Biochemist: A helical glutamate sits amid several nanobody side chains at this site on a YlxR family protein from an Actinomycetota bacterium.

The target is: MLKKEPIRTCVGCRQKKPKTKLVRIVKEHKEVIIDDTGKKSGRGAYICLNEKCIEQALRSDSLSRALKCTFDEKTLAAELLKKAGHKNDQTSQGNG

The starting nanobody, numbered sequentially, is: EVQLVESGGGLVQAGGSLRLSCVASGITVSGKILAWYRQPPGNERDWVATILFGASAYADSVKGRFTVSRDNAKNTLYLQMNSLEPEDTATYYCWDFDRNIWGQGTLVTVSS

Predicted starting complex, target first:
Amino acid sequence: MLKKEPIRTCVGCRQKKPKTKLVRIVKEHKEVIIDDTGKKSGRGAYICLNEKCIEQALRSDSLSRALKCTFDEKTLAAELLKKAGHKNDQTSQGNG
Amino acid sequence: EVQLVESGGGLVQAGGSLRLSCVASGITVSGKILAWYRQPPGNERDWVATILFGASAYADSVKGRFTVSRDNAKNTLYLQMNSLEPEDTATYYCWDFDRNIWGQGTLVTVSS
């Protein structure tokens, strides 16, 4: 059996990428949150963690349509920006 | 080509304020994910704040005291630091997320 990663479409750039290269966002209860485990129940959407894709996902209705809900864009943006800030772990040797 | 140059660091007493600047070249600051980090002496580099458009996020330790902003006309990112504490002593770095480019840092020392 082939061991291939599932492919998902980024709602920002609309490109297909391995799921591990994308950030999963889910509606859980009344909140839209980042799903770091990939295991949370609920409707999910995927985006690349970069400037263009985050901008597109937040400034258009693409994420709202994928999740079938409205959400506080500032709160989700803050969560995404926090995740972006933590991607550069202090143990890094300044990977270029 | 892309360079980030921090300035504005110095010695300040606890309770004081300081504004750091990060002048960008080779990119425009508008529309970019840009961040401030700090490295306390002998410690790991810690995230401080990130900005994208009108949205910003802050580490819990600085929330309410620090404000990140930008001036597109001057192509500059700012960090306004108020109510400074000795624990804020660190070298502060400006960082471009997508390009993984760091400035050289500016030292802030907060004395009691």

Structural biologist: That glutamate is target E51. Every structure and binding effect here is computed, not measured. Swaps are in the binder, and the residues they touch are the target's.

Biochemist: How does G31P+T50I+S56D affect recognition? G31 in CDR1 grazes E51; in CDR2, T50 rests on L81 and S56 skims A78 and L81.

Structural biologist: Predicted recognition suffers badly, with no reliable placement. Proline may strain the loop, or aspartate may dislike nonpolar neighbours.

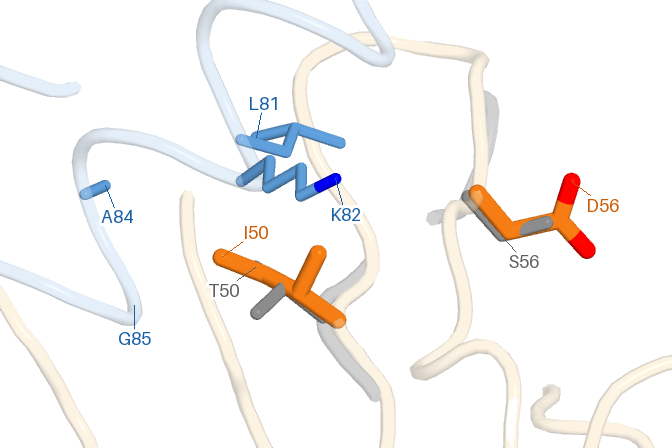
T50I and S56D overlaid on the earlier pose near L81 and G85, with old side chains gray, new ones orange and target residues blue. Each close-up shows one of several predicted models, with close polar atoms joined by dashes; the text follows the consensus of the predictions, so the two can differ.

Biochemist: L52 touches I54 and L81, while D98 in CDR3 meets N50 and hydrogen-bonds to E51's backbone. True or false: L52T+D98H outperforms the start.

Structural biologist: False, it should underperform greatly. No dependable pose emerges, perhaps because hydrophobic cover and a backbone bond are both at risk.

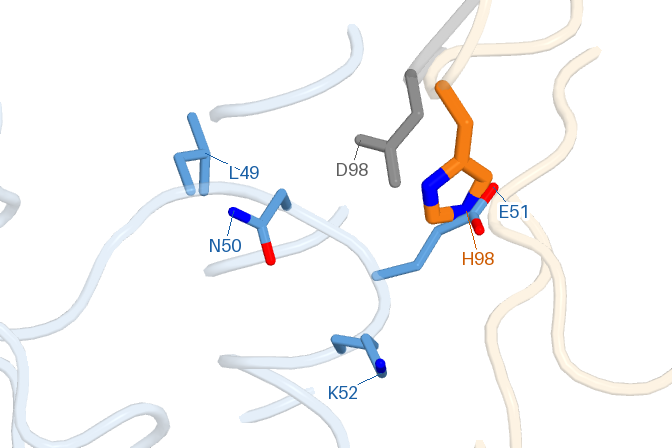
D98H overlaid on the earlier pose beside N50 and E51.

Biochemist: Does L52F+G54Q hold on more tightly? L52 has those same partners, and G54 brushes K74.

Structural biologist: Seemingly yes, by prediction, and it becomes the current lead. F52 keeps I54 and L81 and adds E51 and E55. Q54 finds no lasting partner, so the larger ring is the likelier contributor.

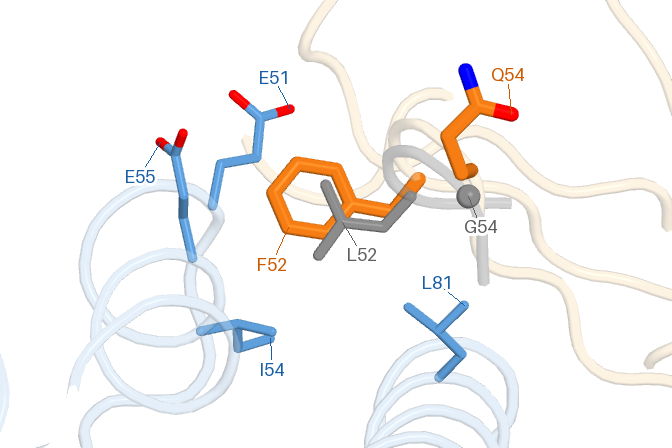
L52F and G54Q with E51, I54, E55 and L81.

Biochemist: Tell me whether Y58T+D98Y gains or loses affinity. Y58 has no steady partner; D98 has its backbone bond.

Structural biologist: It loses much predicted affinity and cannot be placed reliably. Tyrosine may crowd the space beside E51.

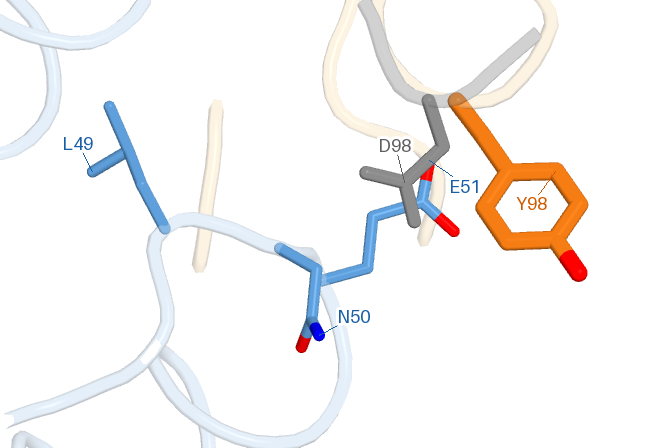
D98Y overlaid on the earlier pose near L49, N50 and E51.

Biochemist: What does K32W+F52Y+D98L do to recognition? K32, F52 and D98 all touch E51.

Structural biologist: Modelled recognition falls sharply, leaving no trustworthy pose. Added bulk or losing lysine's charge near E51 could be responsible.

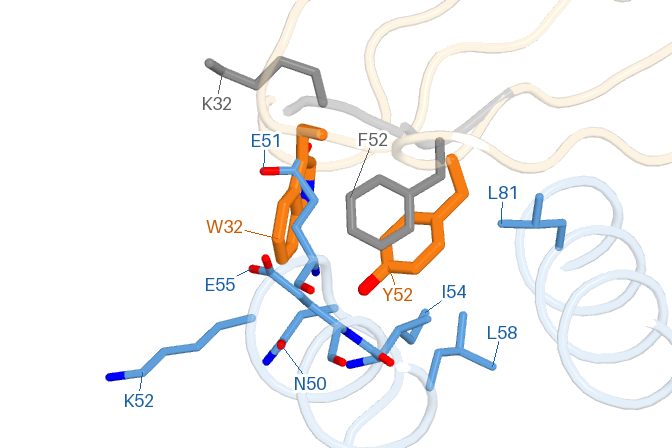
F52Y and K32W overlaid on the earlier pose around E51, I54 and L81.

Biochemist: I33 bonds to E51 through its backbone, and W95 lies against N88. True or false: I33T+W95R beats the current lead.

Structural biologist: False, it is predicted far weaker, with uncertain placement. Both swaps give up hydrophobic bulk that may support the binding face.

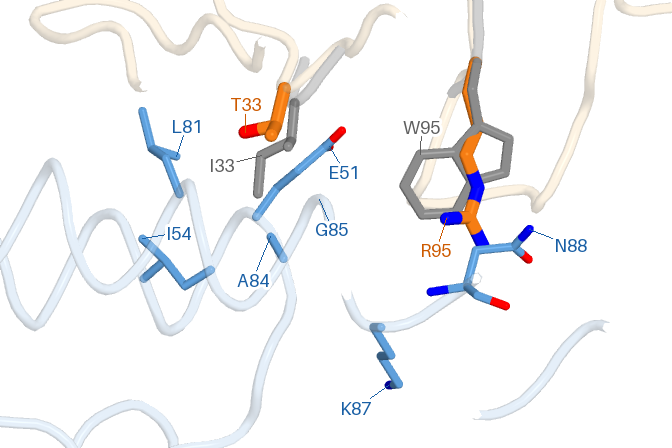
I33T and W95R overlaid on the earlier pose near E51 and N88.

Biochemist: Does T50I+Y58I+D98N grip more tightly? T50 touches L81, Y58 nothing consistently, and D98 sits by E51's like charge.

Structural biologist: Seemingly not; the computed grip loosens drastically, without a credible pose. Removing that repulsion is apparently insufficient here, and the cause stays unclear.

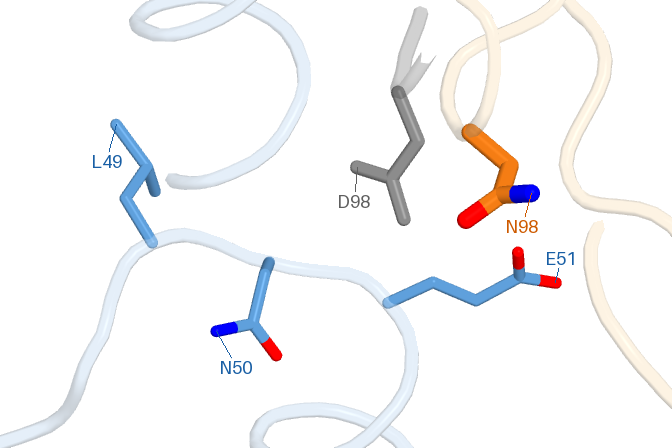
D98N beside L49, N50 and E51.

Biochemist: Does F52M+F97N+N100R gain or lose affinity? F52 spans E51 to L81, F97 touches L49, A84 and K87, and N100 grazes N88.

Structural biologist: Predicted affinity drops steeply and the binder shifts. M52 loses I54, N97 only brushes E51, and R100 finds no partner. Binder I33 and Y37 lose their hydrogen bonds, suggesting the rings help seat the interface.

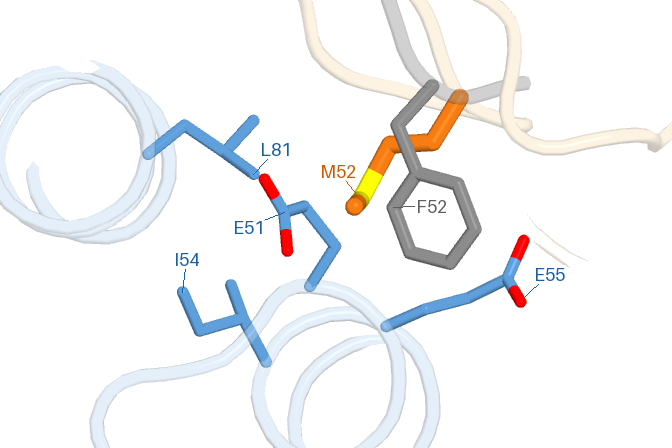
F52M with E51, I54, E55 and L81.

Biochemist: How does A55I+D98A affect recognition? A55 skims A77 and L81; D98 holds E51's backbone.

Structural biologist: Predicted recognition looks essentially the same, so the current lead stays. I55 settles against K74, A77 and L81, but A98 hardly reaches E51, and binder R99 loses its salt bridge there. A gain may cancel a loss.

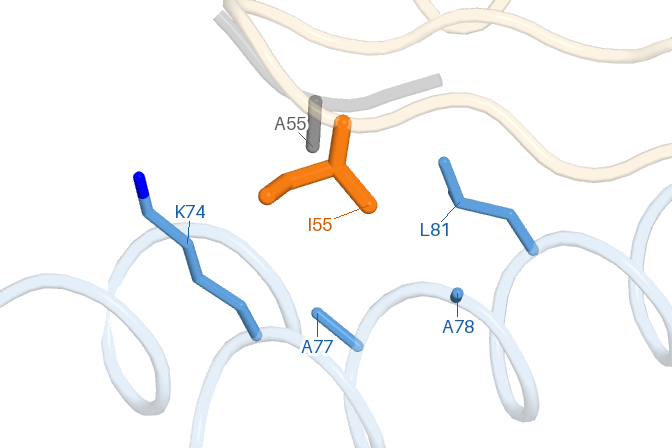
A55I against K74, A77, A78 and L81.

Biochemist: True or false: A55I+W95Y+D98E outperforms the current lead. The old residues lie by A77, N88 and E51, respectively.

Structural biologist: True in the model, and all three carry forward. I55 covers K74, A77, A78 and L81, while Y95 and binder Y37 hydrogen-bond to N88. E98 still touches E51, though without the backbone bond here. Better helix coverage plausibly helps, but credit is shared.

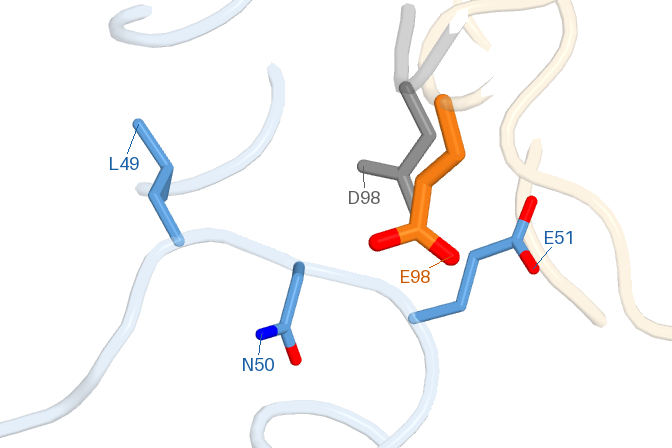
D98E near L49, N50 and E51.

Biochemist: Does F53L+Y95W+F97Y hold more tightly? F53 touches E55, Y95 bonds to N88, and F97 rests on A84.

Structural biologist: Seemingly yes, as computed, making it the current lead. L53 keeps E55, and W95 touches N88 without the bond. Y97 contacts L49, A84 and K87 and hydrogen-bonds to L49's backbone, so its hydroxyl may supply the advantage.

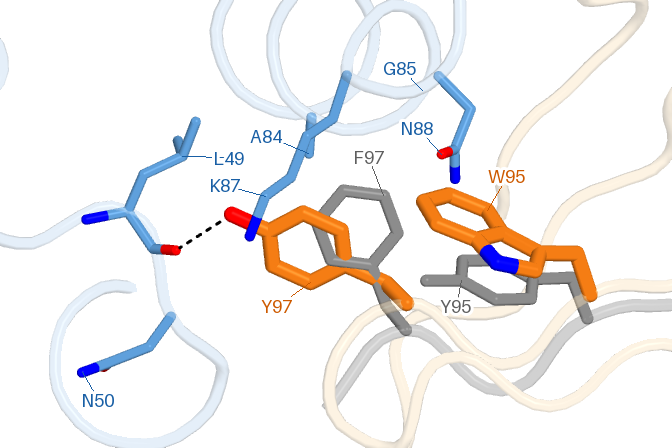
F97Y and Y95W near L49, A84, K87 and N88.

Biochemist: Tell me whether T50S+L53K gains affinity. T50 leans on L81, and L53 on E55.

Structural biologist: It loses predicted affinity. K53 forms a salt bridge with E55, but S50 nearly lets go of L81. An exposed ion pair may not repay the lost packing.

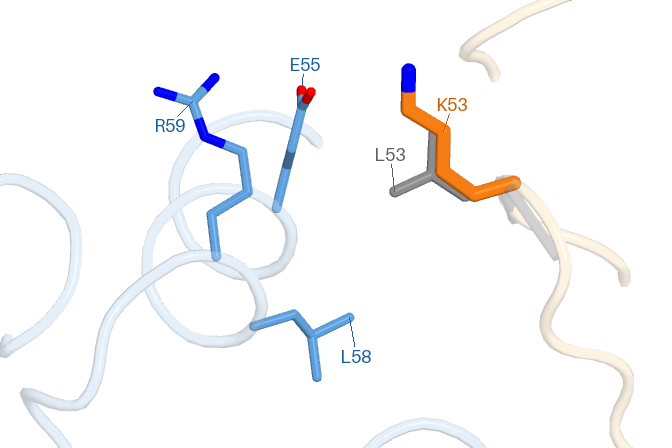
L53K beside E55, L58 and R59.

Biochemist: What about recognition with G31P+I51M+E98Q? G31 grazes E51, I51 grazes L81, and E98 now bonds to E51's backbone.

Structural biologist: It suffers greatly in the prediction. None of the new residues keeps steady contact. Proline may distort CDR1, or glutamine may replace the acid poorly.

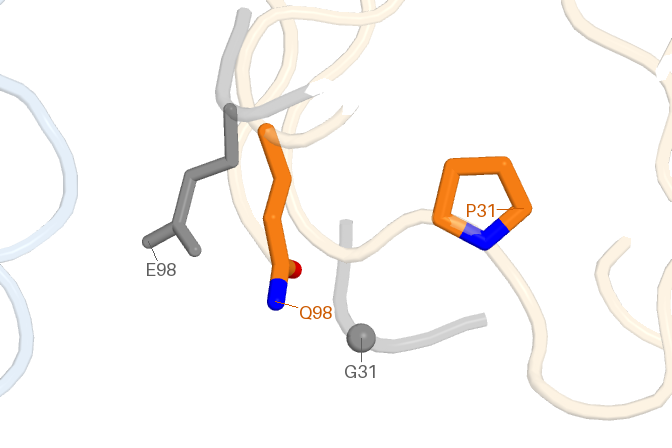
E98Q and G31P, with the old binder overlaid on the new pose and no target residue near enough to draw.

Biochemist: K32 and I33 touch E51, and R99 salt-bridges to it. True or false: K32N+I33L+R99K does better.

Structural biologist: False, it should do far worse. L33 keeps the backbone bond and adds L81 and A84, but N32 scarcely meets E51 and K99 disengages. Losing positive partners for E51 probably outweighs the extra packing.

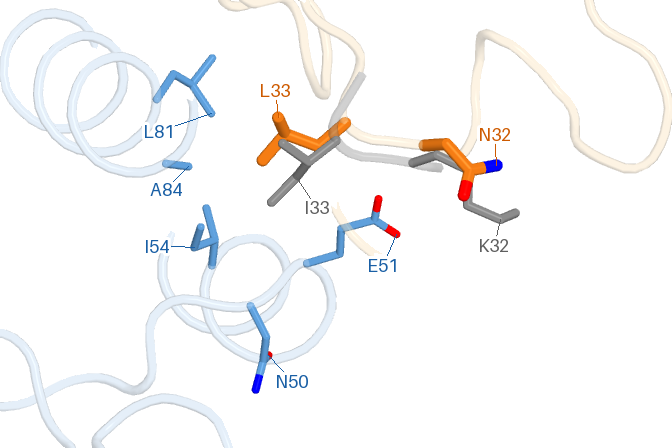
I33L and K32N around E51, L81 and A84.

Biochemist: Does G31F+A57G+Y97F tighten the grip? G31 brushes E51, A57 touches A78, L81 and K82, and Y97 bonds to L49.

Structural biologist: Seemingly not; the modelled grip loosens greatly. F31 and G57 make only glancing contacts, and F97 keeps its neighbours but lacks the bond. Losing a methyl and a hydroxyl may both matter.

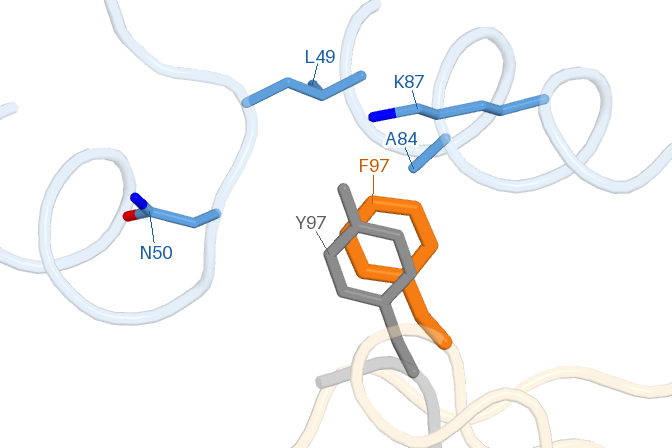
Y97F beside L49, A84 and K87.

Biochemist: Is affinity gained or lost with T50M+I55E+A57F? All three originals touch L81, and I55 also reaches L58, A77 and A78.

Structural biologist: Much is lost in the prediction, and no convincing pose remains. Bulk and charge probably fit poorly against this close-packed helix.

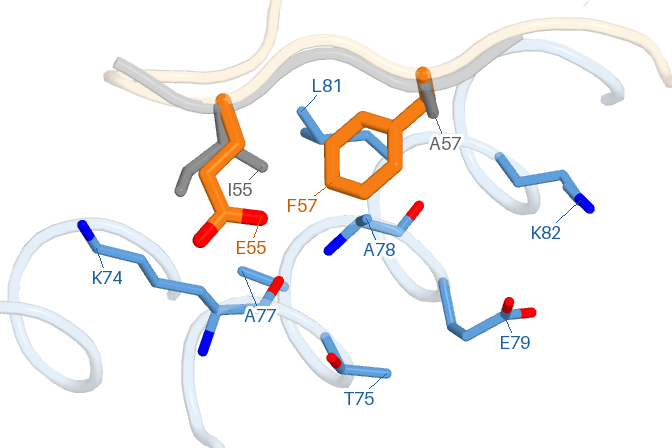
I55E and A57F overlaid on the earlier pose along A77, A78 and L81.

Biochemist: How does I55E+S56F+E98G affect recognition? I55 covers that nonpolar patch, S56 skims it, and E98 holds N50 and E51.

Structural biologist: Predicted recognition suffers severely. Binder E55 salt-bridges to K74 and keeps A77, but gives up L58, A78 and L81. F56 and G98 make only faint contact. The new ion pair seems poor compensation.

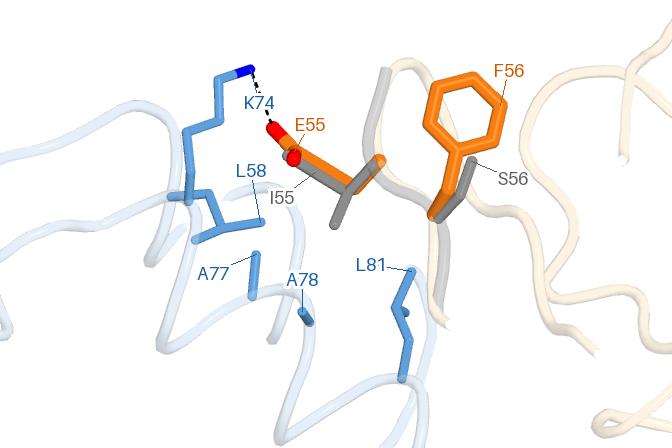
I55E and S56F near L58, K74, A78 and L81.

Biochemist: Which design comes out best overall?

Structural biologist: The one carrying L52F+F53L+G54Q+A55I+F97Y+D98E, with W95 restored. It is predicted to bind far better than the start, with a confidently modelled interface.

Its sequence is: EVQLVESGGGLVQAGGSLRLSCVASGITVSGKILAWYRQPPGNERDWVATIFLQISAYADSVKGRFTVSRDNAKNTLYLQMNSLEPEDTATYYCWDYERNIWGQGTLVTVSS

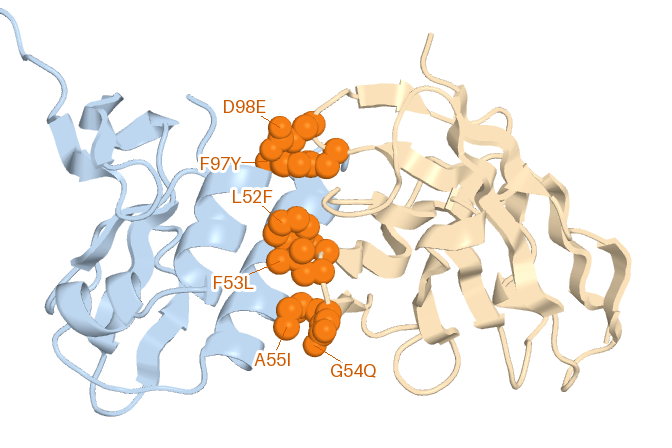
The final complex, with the target pale blue, the binder pale orange and changed side chains as orange spheres.

Biochemist: So what does this target want?

Structural biologist: The predictions favor nonpolar cover around target I54, A77, A78 and L81: phenylalanine at binder 52 and isoleucine at 55, with compact T50 and A57 alongside. Around target E51, they favor positive K32 and R99, the backbone bond from I33, and an acid at 98 despite the like charge. Binder Y97 offers a ring and a hydroxyl for L49, while Y37, W47, W95 and W102 cover the target from K82 to N88.

They disfavor trading packing for salt bridges, crowding the L81 helix, proline at 31, and stripping E51 of its partners. Every mutant combines swaps, so each single-residue preference remains an inference.